Engineer: The target is the Fe(2+)-trafficking protein from Phycisphaerae.

Target sequence: MSTAELDARIQQFRKMAGDDPNNELGHFSLGKALLDAGQHQEAAQSFQRVLALNPNIGKAYQLLADAQLKLGQREFAVETLQRGIQTAHNRGDLMPRNEMSKSLKELGIEPPTFESTVAAAQVGEGQIQCNRCGRVMPKMANPPFRNAQGQMIQEKICAECWKEWIGMGTKVINELRLPLNDPQAQKMYDQHMLEFLNLT

Starting binder: SRLIRLDTLVKLLKEASPENAAQMVNSLLDEPGARFLADDVRAVIEALEQLPPRDHPEVQAAIARLRRVLGQV

Predicted starting complex, target first:
Amino acid sequence: MSTAELDARIQQFRKMAGDDPNNELGHFSLGKALLDAGQHQEAAQSFQRVLALNPNIGKAYQLLADAQLKLGQREFAVETLQRGIQTAHNRGDLMPRNEMSKSLKELGIEPPTFESTVAAAQVGEGQIQCNRCGRVMPKMANPPFRNAQGQMIQEKICAECWKEWIGMGTKVINELRLPLNDPQAQKMYDQHMLEFLNLT
Amino acid sequence: SRLIRLDTLVKLLKEASPENAAQMVNSLLDEPGARFLADDVRAVIEALEQLPPRDHPEVQAAIARLRRVLGQV
């Protein structure tokens, strides 16, 4: 992405975050664009706003810690990751928990030890191990979409995580106030969906 | 109140299962402070009416909610 394109996206996301300050998606998008542009202090502020609005977004802890490390704030980054690990653990969000634990270990801090023993052989007939939360859950009776992507989601995502996506997907639709003829709007929805469900 | 455009939702509904379609519409209608253009609401109703099976109870309930939104002008 060119410097001009990145600056334009920052301006766009800054307006979006300002127009809807209680929707964490604008602040999240702004923070990512700022991080890519090397504006680490403002990126950290944006991700802190994301977590103030929704403390359960594991990716926001990881990106906040990254910005803090780039600012030389190692101790803040460690605290941020430890907080994210605890939040993900309390929610049963095993994949974000484990990713943040790996990040903490790379900083030289021994992460908490968790039992990671659910094997595929313990998944019964009609069950799946959810790719987002890691829990063994009943497979959804119907794919949420009548295409290959819908079948993949049915095989990998539990109904509870799908319901959480529906709520977040509503916020994504609210942010897609792009011109009606923008062919990228559905691709943006799909990208947020796959990212939220840990299917990227 | 914020004006929300529904063209992306209409596109998603064309491939959605009836259960998912009803869930998406209900979640959107539950959003506080949202406003919609009448033409967008009509397009969502039309998309839902094209979903098989035509008598799915959750889809019919979502259509009824959308028709009430149209009548609140």
């Amino acid at each position: 992405m060119s410097t001009a394109e990145l600056d334009a996206r920052i301006q766009q996301f800054r307006k979006m975050a300002g127009d809807d300050p209680n929707n964490e998606l604008g602040h999240f998008s702004l923070g990512k664009a700022l991080l890519d542009a090397g504006q680490h202090q403002e990126a950290a502020q944006s991700f802190q706003r994301v977590l103030a609005l929704n403390p359960n977004i594991g990716k926001a802890y990881q990106l906040l810690a990254d910005a803090q490390l780039k600012l030389g704030q190692r101790e803040f980054a460690v605290e941020t990751l430890q907080r994210g690990i605890q939040t993900a653990h309390n929610r049963g969000d095993l994949m974000p928990r484990n990713e943040m634990s790996k990040s903490l270990k790379e900083l030289g801090i021994e992460p908490p030890t968790f039992e990671s023993t659910v094997a595929a052989a313990q998944v019964g007939e009609g069950q799946i191990q959810c790719n987002r939360c890691g829990r063994v859950m009943p497979k959804m009776a119907n794919p949420p979409f009548r295409n290959a992507q819908g079948q993949m989601i049915q095989e990998k995502i539990c109904a509870e995580c799908w319901k959480e996506w529906i709520g977040m997907g509503t916020k994504v639709i609210n942010e897609l106030r792009l011109p009606l003829n923008d062919p990228q709007a559905q691709k943006m929805y799909d990208q947020h969906m796959l990212e939220f469900l840990n299917l990227t | 109140s914020r004006l929300i455009r529904l063209d992306t939702l209409v596109k998603l509904l064309k491939e959605a299962s009836p259960e998912n379609a009803a869930q998406m519409v209900n979640s959107l209608l539950d959003e506080p402070g949202a406003r919609f253009l009448a033409d967008d609401v009509r397009a969502v109703i039309e998309a839902l009416e094209q979903l098989p099976p035509r008598d799915h109870p959750e889809v019919q309930a979502a259509i009824a909610r959308l028709r009430r939104v149209l009548g609140q002008v």

Analyst: All structures and effects here are computed, with none measured by experiment.

Engineer: What happens when the binder takes threonine 8 to proline, asparagine 20 to threonine and serine 27 to histidine?

Analyst: This variant is predicted to destabilize the complex. Position 8 shifts from target Leu176 to Ile173, and positions 20 and 27 lose hydrogen bonds to the target's Pro144 backbone and Thr170, respectively. Proline may also strain the first helix, but no single replacement can be blamed.

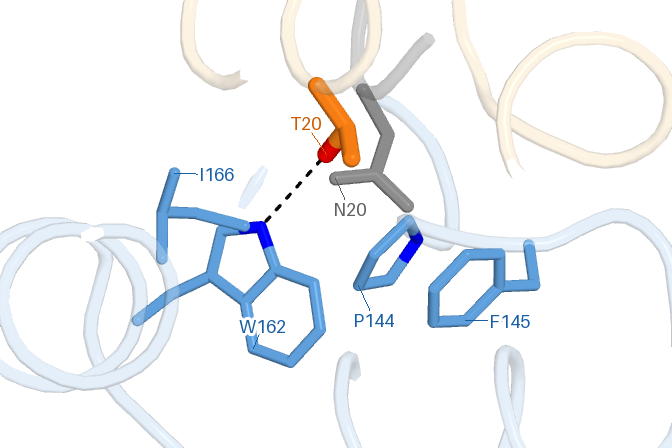
Binder asparagine 20 to threonine, with the old side chain gray, the new one orange, and target Pro144, Phe145, Trp162 and Ile166 blue. These views use one predicted model apiece and draw its polar contacts as dashes; only those that persist from model to model count as bonds in the text.

Engineer: And serine 17 to lysine, in the binder's loop?

Analyst: It is predicted to be strongly deleterious. Serine's hydrogen bond to the backbone of target Pro143 disappears, and lysine brings a positive charge close to target Arg146, which probably repels it.

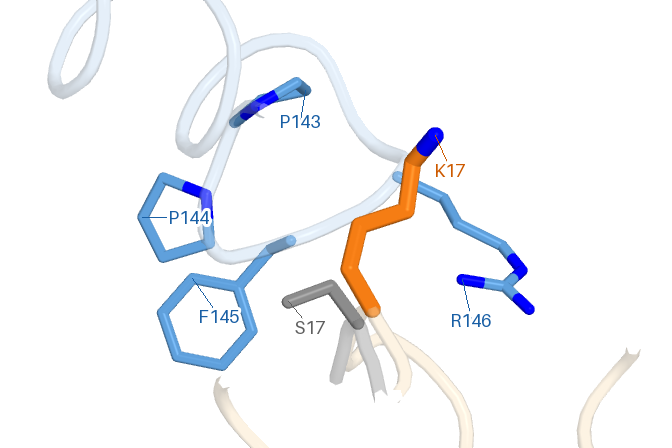
Binder serine 17 to lysine, beside target Pro143, Pro144, Phe145 and Arg146.

Engineer: What about isoleucine 4 to valine?

Analyst: The predicted effect is neutral. Both side chains rest against target Asn174, so the extra carbon seems dispensable. The starting design remains the baseline.

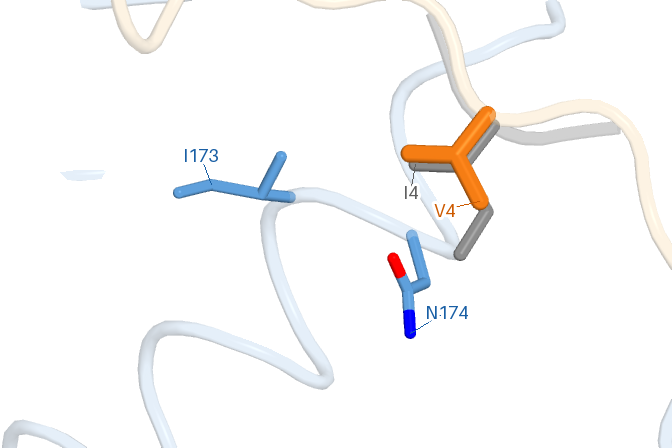
Binder isoleucine 4 to valine, near target Ile173 and Asn174.

Engineer: How does leucine 12 to valine fare?

Analyst: It is predicted to destabilize the complex severely. From the first helix, leucine reaches target Gln186 and Tyr189. Valine keeps Tyr189 and meets Phe145 but loses Gln186, and may be too small to fill this space.

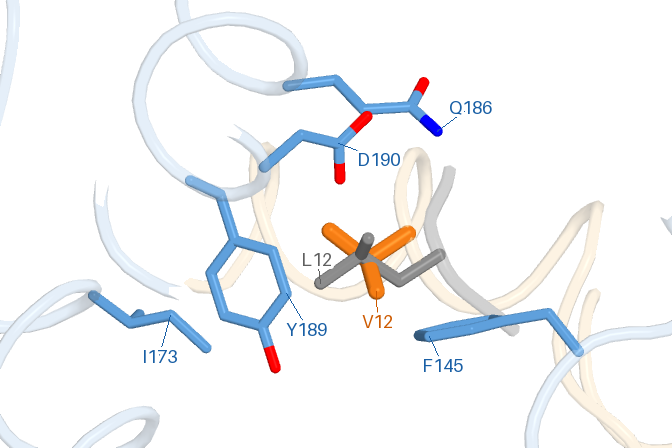
Binder leucine 12 to valine, with target Phe145, Ile173, Gln186, Tyr189 and Asp190.

Engineer: Next is asparagine 20 to tyrosine, in the second helix.

Analyst: The prediction is strongly deleterious. Asparagine hydrogen-bonds to the target's Pro144 backbone and Trp162. Tyrosine adds contact with target Ile166 but makes neither bond, and binder Ser17 loses its bond to target Pro143. The ring probably crowds a site suited to small polar groups.

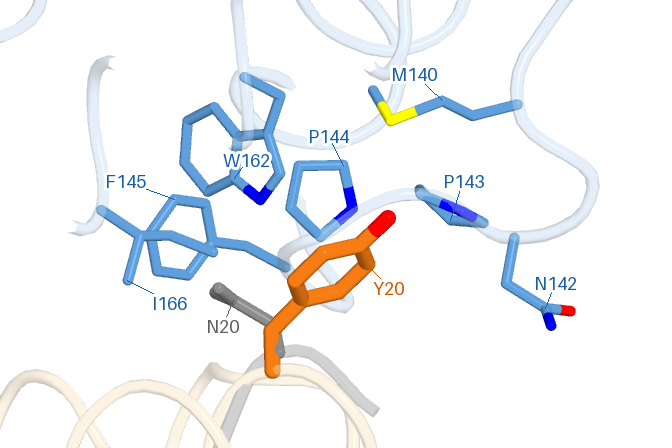
Binder asparagine 20 to tyrosine, among target residues including Pro144, Phe145, Trp162 and Ile166.

Engineer: Suppose we combine aspartate 7 to asparagine, asparagine 20 to threonine and valine 41 to isoleucine.

Analyst: Together they are predicted to be neutral, so none is kept. Position 7 lets go of target Leu180, and position 41 has no lasting target contact either way. Thr20 retains the bond to target Trp162, while binder Met24 gains contact with target Phe145 and Ile166. Gains and losses may cancel.

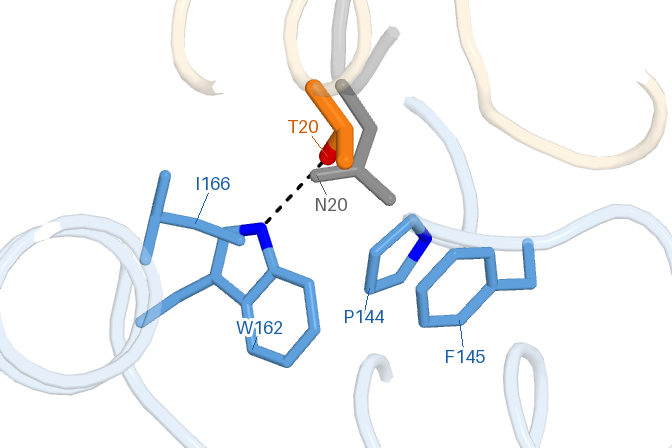
Binder asparagine 20 to threonine, against target Pro144, Phe145, Trp162 and Ile166.

Engineer: What of arginine 5 to lysine, glutamate 19 to methionine and leucine 28 to isoleucine?

Analyst: Predicted stability is about unchanged. Position 5 leaves target Leu180, and position 19 gives up its hydrogen bond to target Asn142. Ile28 may compensate by settling against target Thr170 and Ile173, which leucine only grazes.

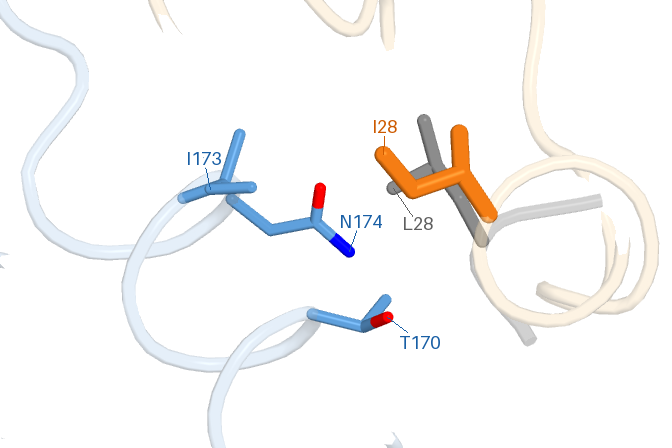
Binder leucine 28 to isoleucine, facing target Thr170, Ile173 and Asn174.

Engineer: And leucine 9 to phenylalanine?

Analyst: That replacement is predicted to be deleterious. Both residues lie against target Ile173, so the larger ring finds no new partner. Binder Ser17 loses its packing against target Pro144, but the contacts offer no clear explanation.

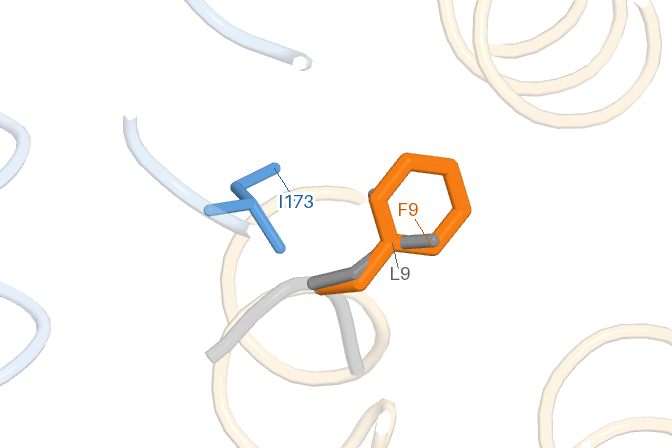
Binder leucine 9 to phenylalanine, beside target Ile173.

Engineer: How about arginine 2 to leucine, lysine 11 to tyrosine and asparagine 20 to tyrosine?

Analyst: The trio is predicted to destabilize the complex greatly. Position 2 trades a salt bridge with target Asp20 for contact with Asn174, and Tyr11 leans on target Gln186. Tyr20 bonds to target Tyr189 but again forfeits both of asparagine's hydrogen bonds. Its result alone makes it a likely contributor.

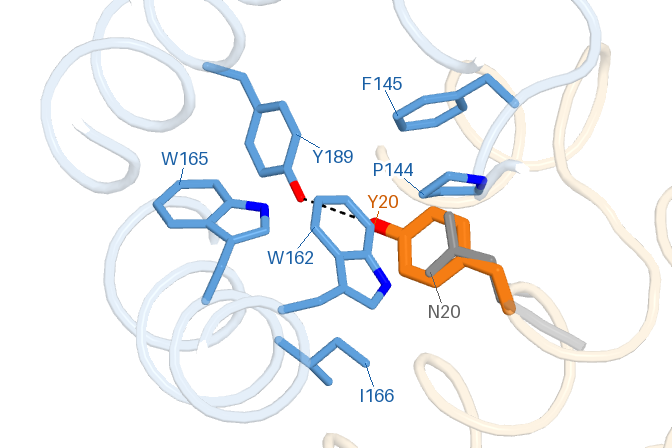
Binder asparagine 20 to tyrosine, with target Pro144, Phe145, Trp162, Trp165, Ile166 and Tyr189.

Engineer: What does glutamate 15 to methionine do?

Analyst: It is predicted to be neutral, leaving the baseline as it is. The hydrogen bond and packing with target Asn147 go, but the backbone-to-backbone bond with target Arg146 stays. The main chain seems to matter more here than the side chain.

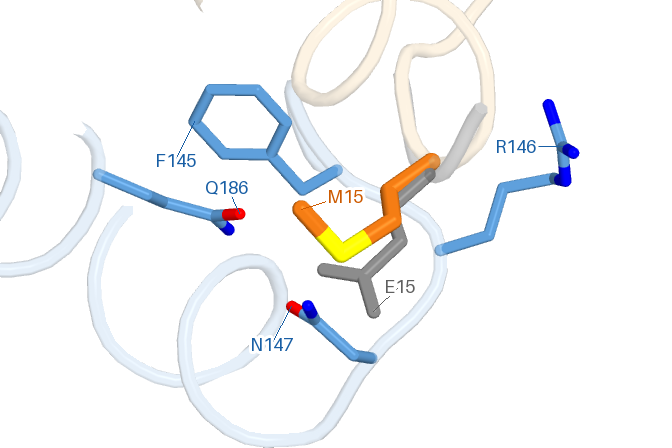
Binder glutamate 15 to methionine, near target Phe145, Arg146, Asn147 and Gln186.

Engineer: And leucine 28 to glutamine?

Analyst: This one is predicted to stabilize the complex and becomes the baseline. Leucine merely brushes the target helix at Thr170, Ile173 and Asn174, whereas glutamine hydrogen-bonds to Asn174. An amide probably suits this partly polar surface better. Target Leu180 also exchanges binder Arg5 and Asp7 for Leu12 as a partner.

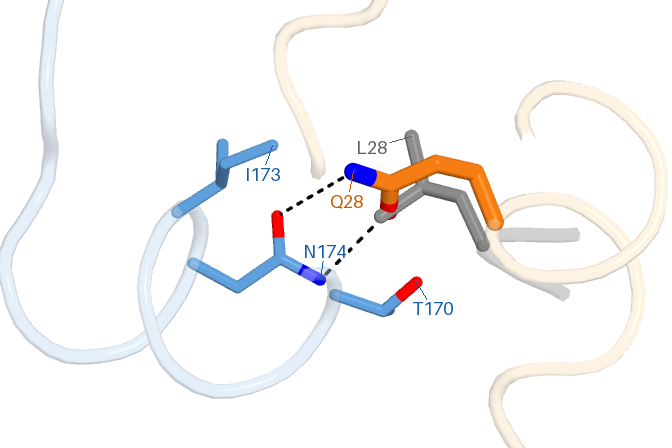
Binder leucine 28 to glutamine, facing target Thr170, Ile173 and Asn174.

Engineer: On that baseline, what about leucine 12 to isoleucine, lysine 14 to arginine and alanine 64 to glutamate?

Analyst: The set is predicted to be beneficial, and all three carry forward. Ile12 keeps leucine's contacts with target Phe145, Leu180 and Tyr189, Arg14 keeps the backbone bond to target Arg146, and position 64 has no persistent target contact. The gain may come from binder Thr8, which now meets target Pro179 and Asn181 and forms a backbone bond with the latter. Which replacement causes that is unresolved.

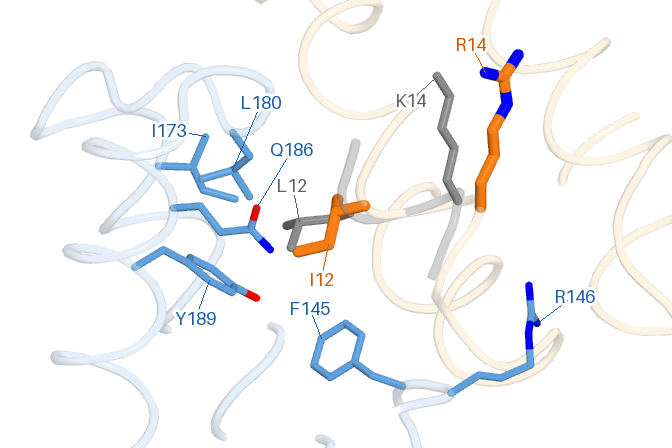
Binder leucine 12 to isoleucine and lysine 14 to arginine, with target residues including Phe145, Arg146, Leu180 and Tyr189.

Engineer: Now take leucine 9 to asparagine, serine 17 to asparagine and methionine 24 to phenylalanine.

Analyst: Considerable destabilization is predicted. Position 9 loses its hydrophobic contact with target Leu180. Asn17 gains a bond to the backbone of target Pro143 but stops packing against Pro144, and Phe24 meets target Ile173. Putting a polar group at position 9 is a plausible cost, though it isn't isolated.

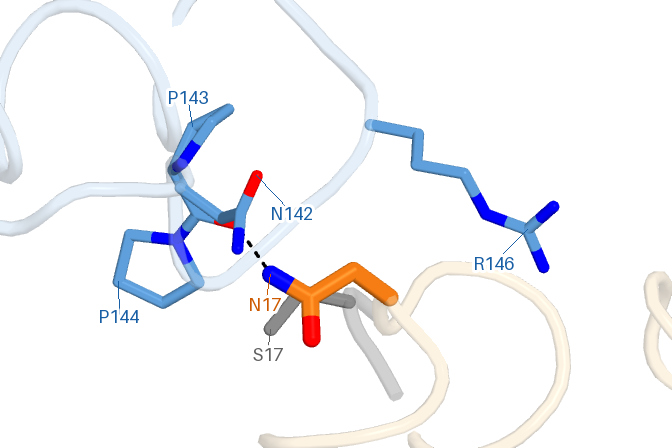
Binder serine 17 to asparagine, beside target Asn142, Pro143, Pro144 and Arg146.

Engineer: What about asparagine 20 to threonine by itself?

Analyst: It is predicted to be beneficial and joins the baseline. Threonine gives up the bond to the backbone of target Pro144, keeps the one to Trp162 and adds packing against Phe145. Binder Met24 also settles against target Ile166. A hydroxyl paired with a methyl seems to suit this aromatic site, a benefit that the accompanying replacements or the different baseline may have masked earlier.

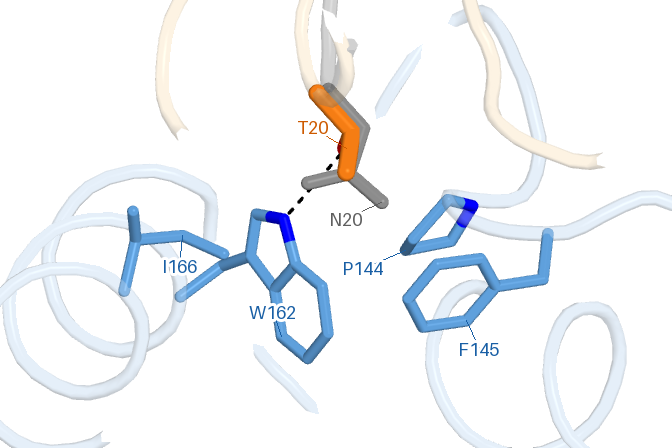
Binder asparagine 20 to threonine, among target Pro144, Phe145, Trp162 and Ile166.

Engineer: And arginine 2 to lysine, threonine 20 to asparagine and serine 27 to aspartate?

Analyst: This variant is predicted to be highly deleterious. Lys2 forms salt bridges with target Asp20 and Glu175 but loses arginine's bond to the Asn174 backbone. Asn20 regains its bond to target Pro144 while leaving Phe145, and Asp27 lacks serine's bond to target Thr170. Binder Thr8 also loses target Pro179 and Asn181. The new salt bridges apparently cannot offset these losses.

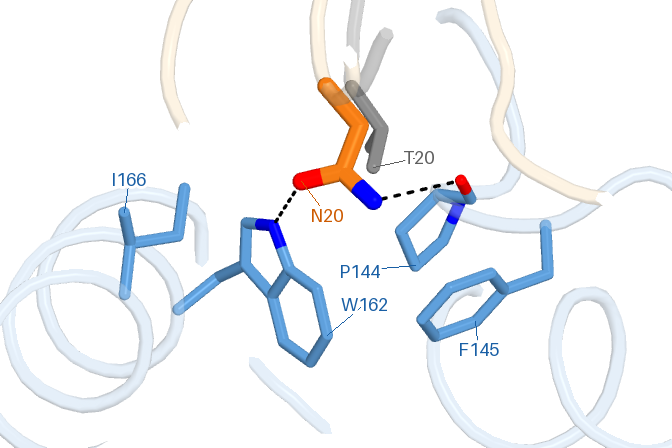
Binder threonine 20 to asparagine, with target Pro144, Phe145, Trp162 and Ile166.

Engineer: Which design comes out best overall?

Analyst: The one carrying Ile12, Arg14, Thr20, Gln28 and Glu64. It is predicted to form a much more stable complex than the start, with a confidently modelled interface.

Final binder: SRLIRLDTLVKILREASPETAAQMVNSQLDEPGARFLADDVRAVIEALEQLPPRDHPEVQAAIERLRRVLGQV

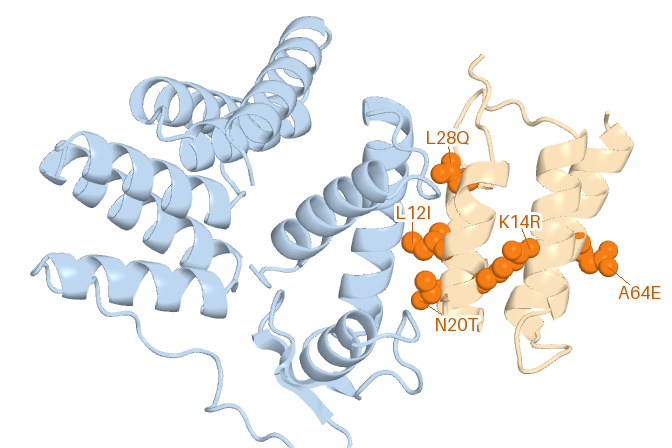
The final complex, with the target pale blue, the binder pale orange and the side chains that differ from the start as orange spheres.

Engineer: What does this target want from a binder?

Analyst: The predictions favor backbone hydrogen bonds from binder positions 14 to 17 to the target loop at Pro144 and Arg146, with a small serine at 17. At 20 they favor threonine, bonding to target Trp162 and packing against Phe145. Leucine at 9 and leucine or isoleucine at 12 cover target Leu180, while Thr8 bonds to the target's Asn181 backbone. Along the target helix, polar Ser27 and Gln28 pair with Thr170 and Asn174, respectively.

They disfavor lysine at 17 near target Arg146, tyrosine at 20, phenylalanine at 9 and valine at 12. Replacing Ser27 also looks risky, though that evidence comes only from combined replacements.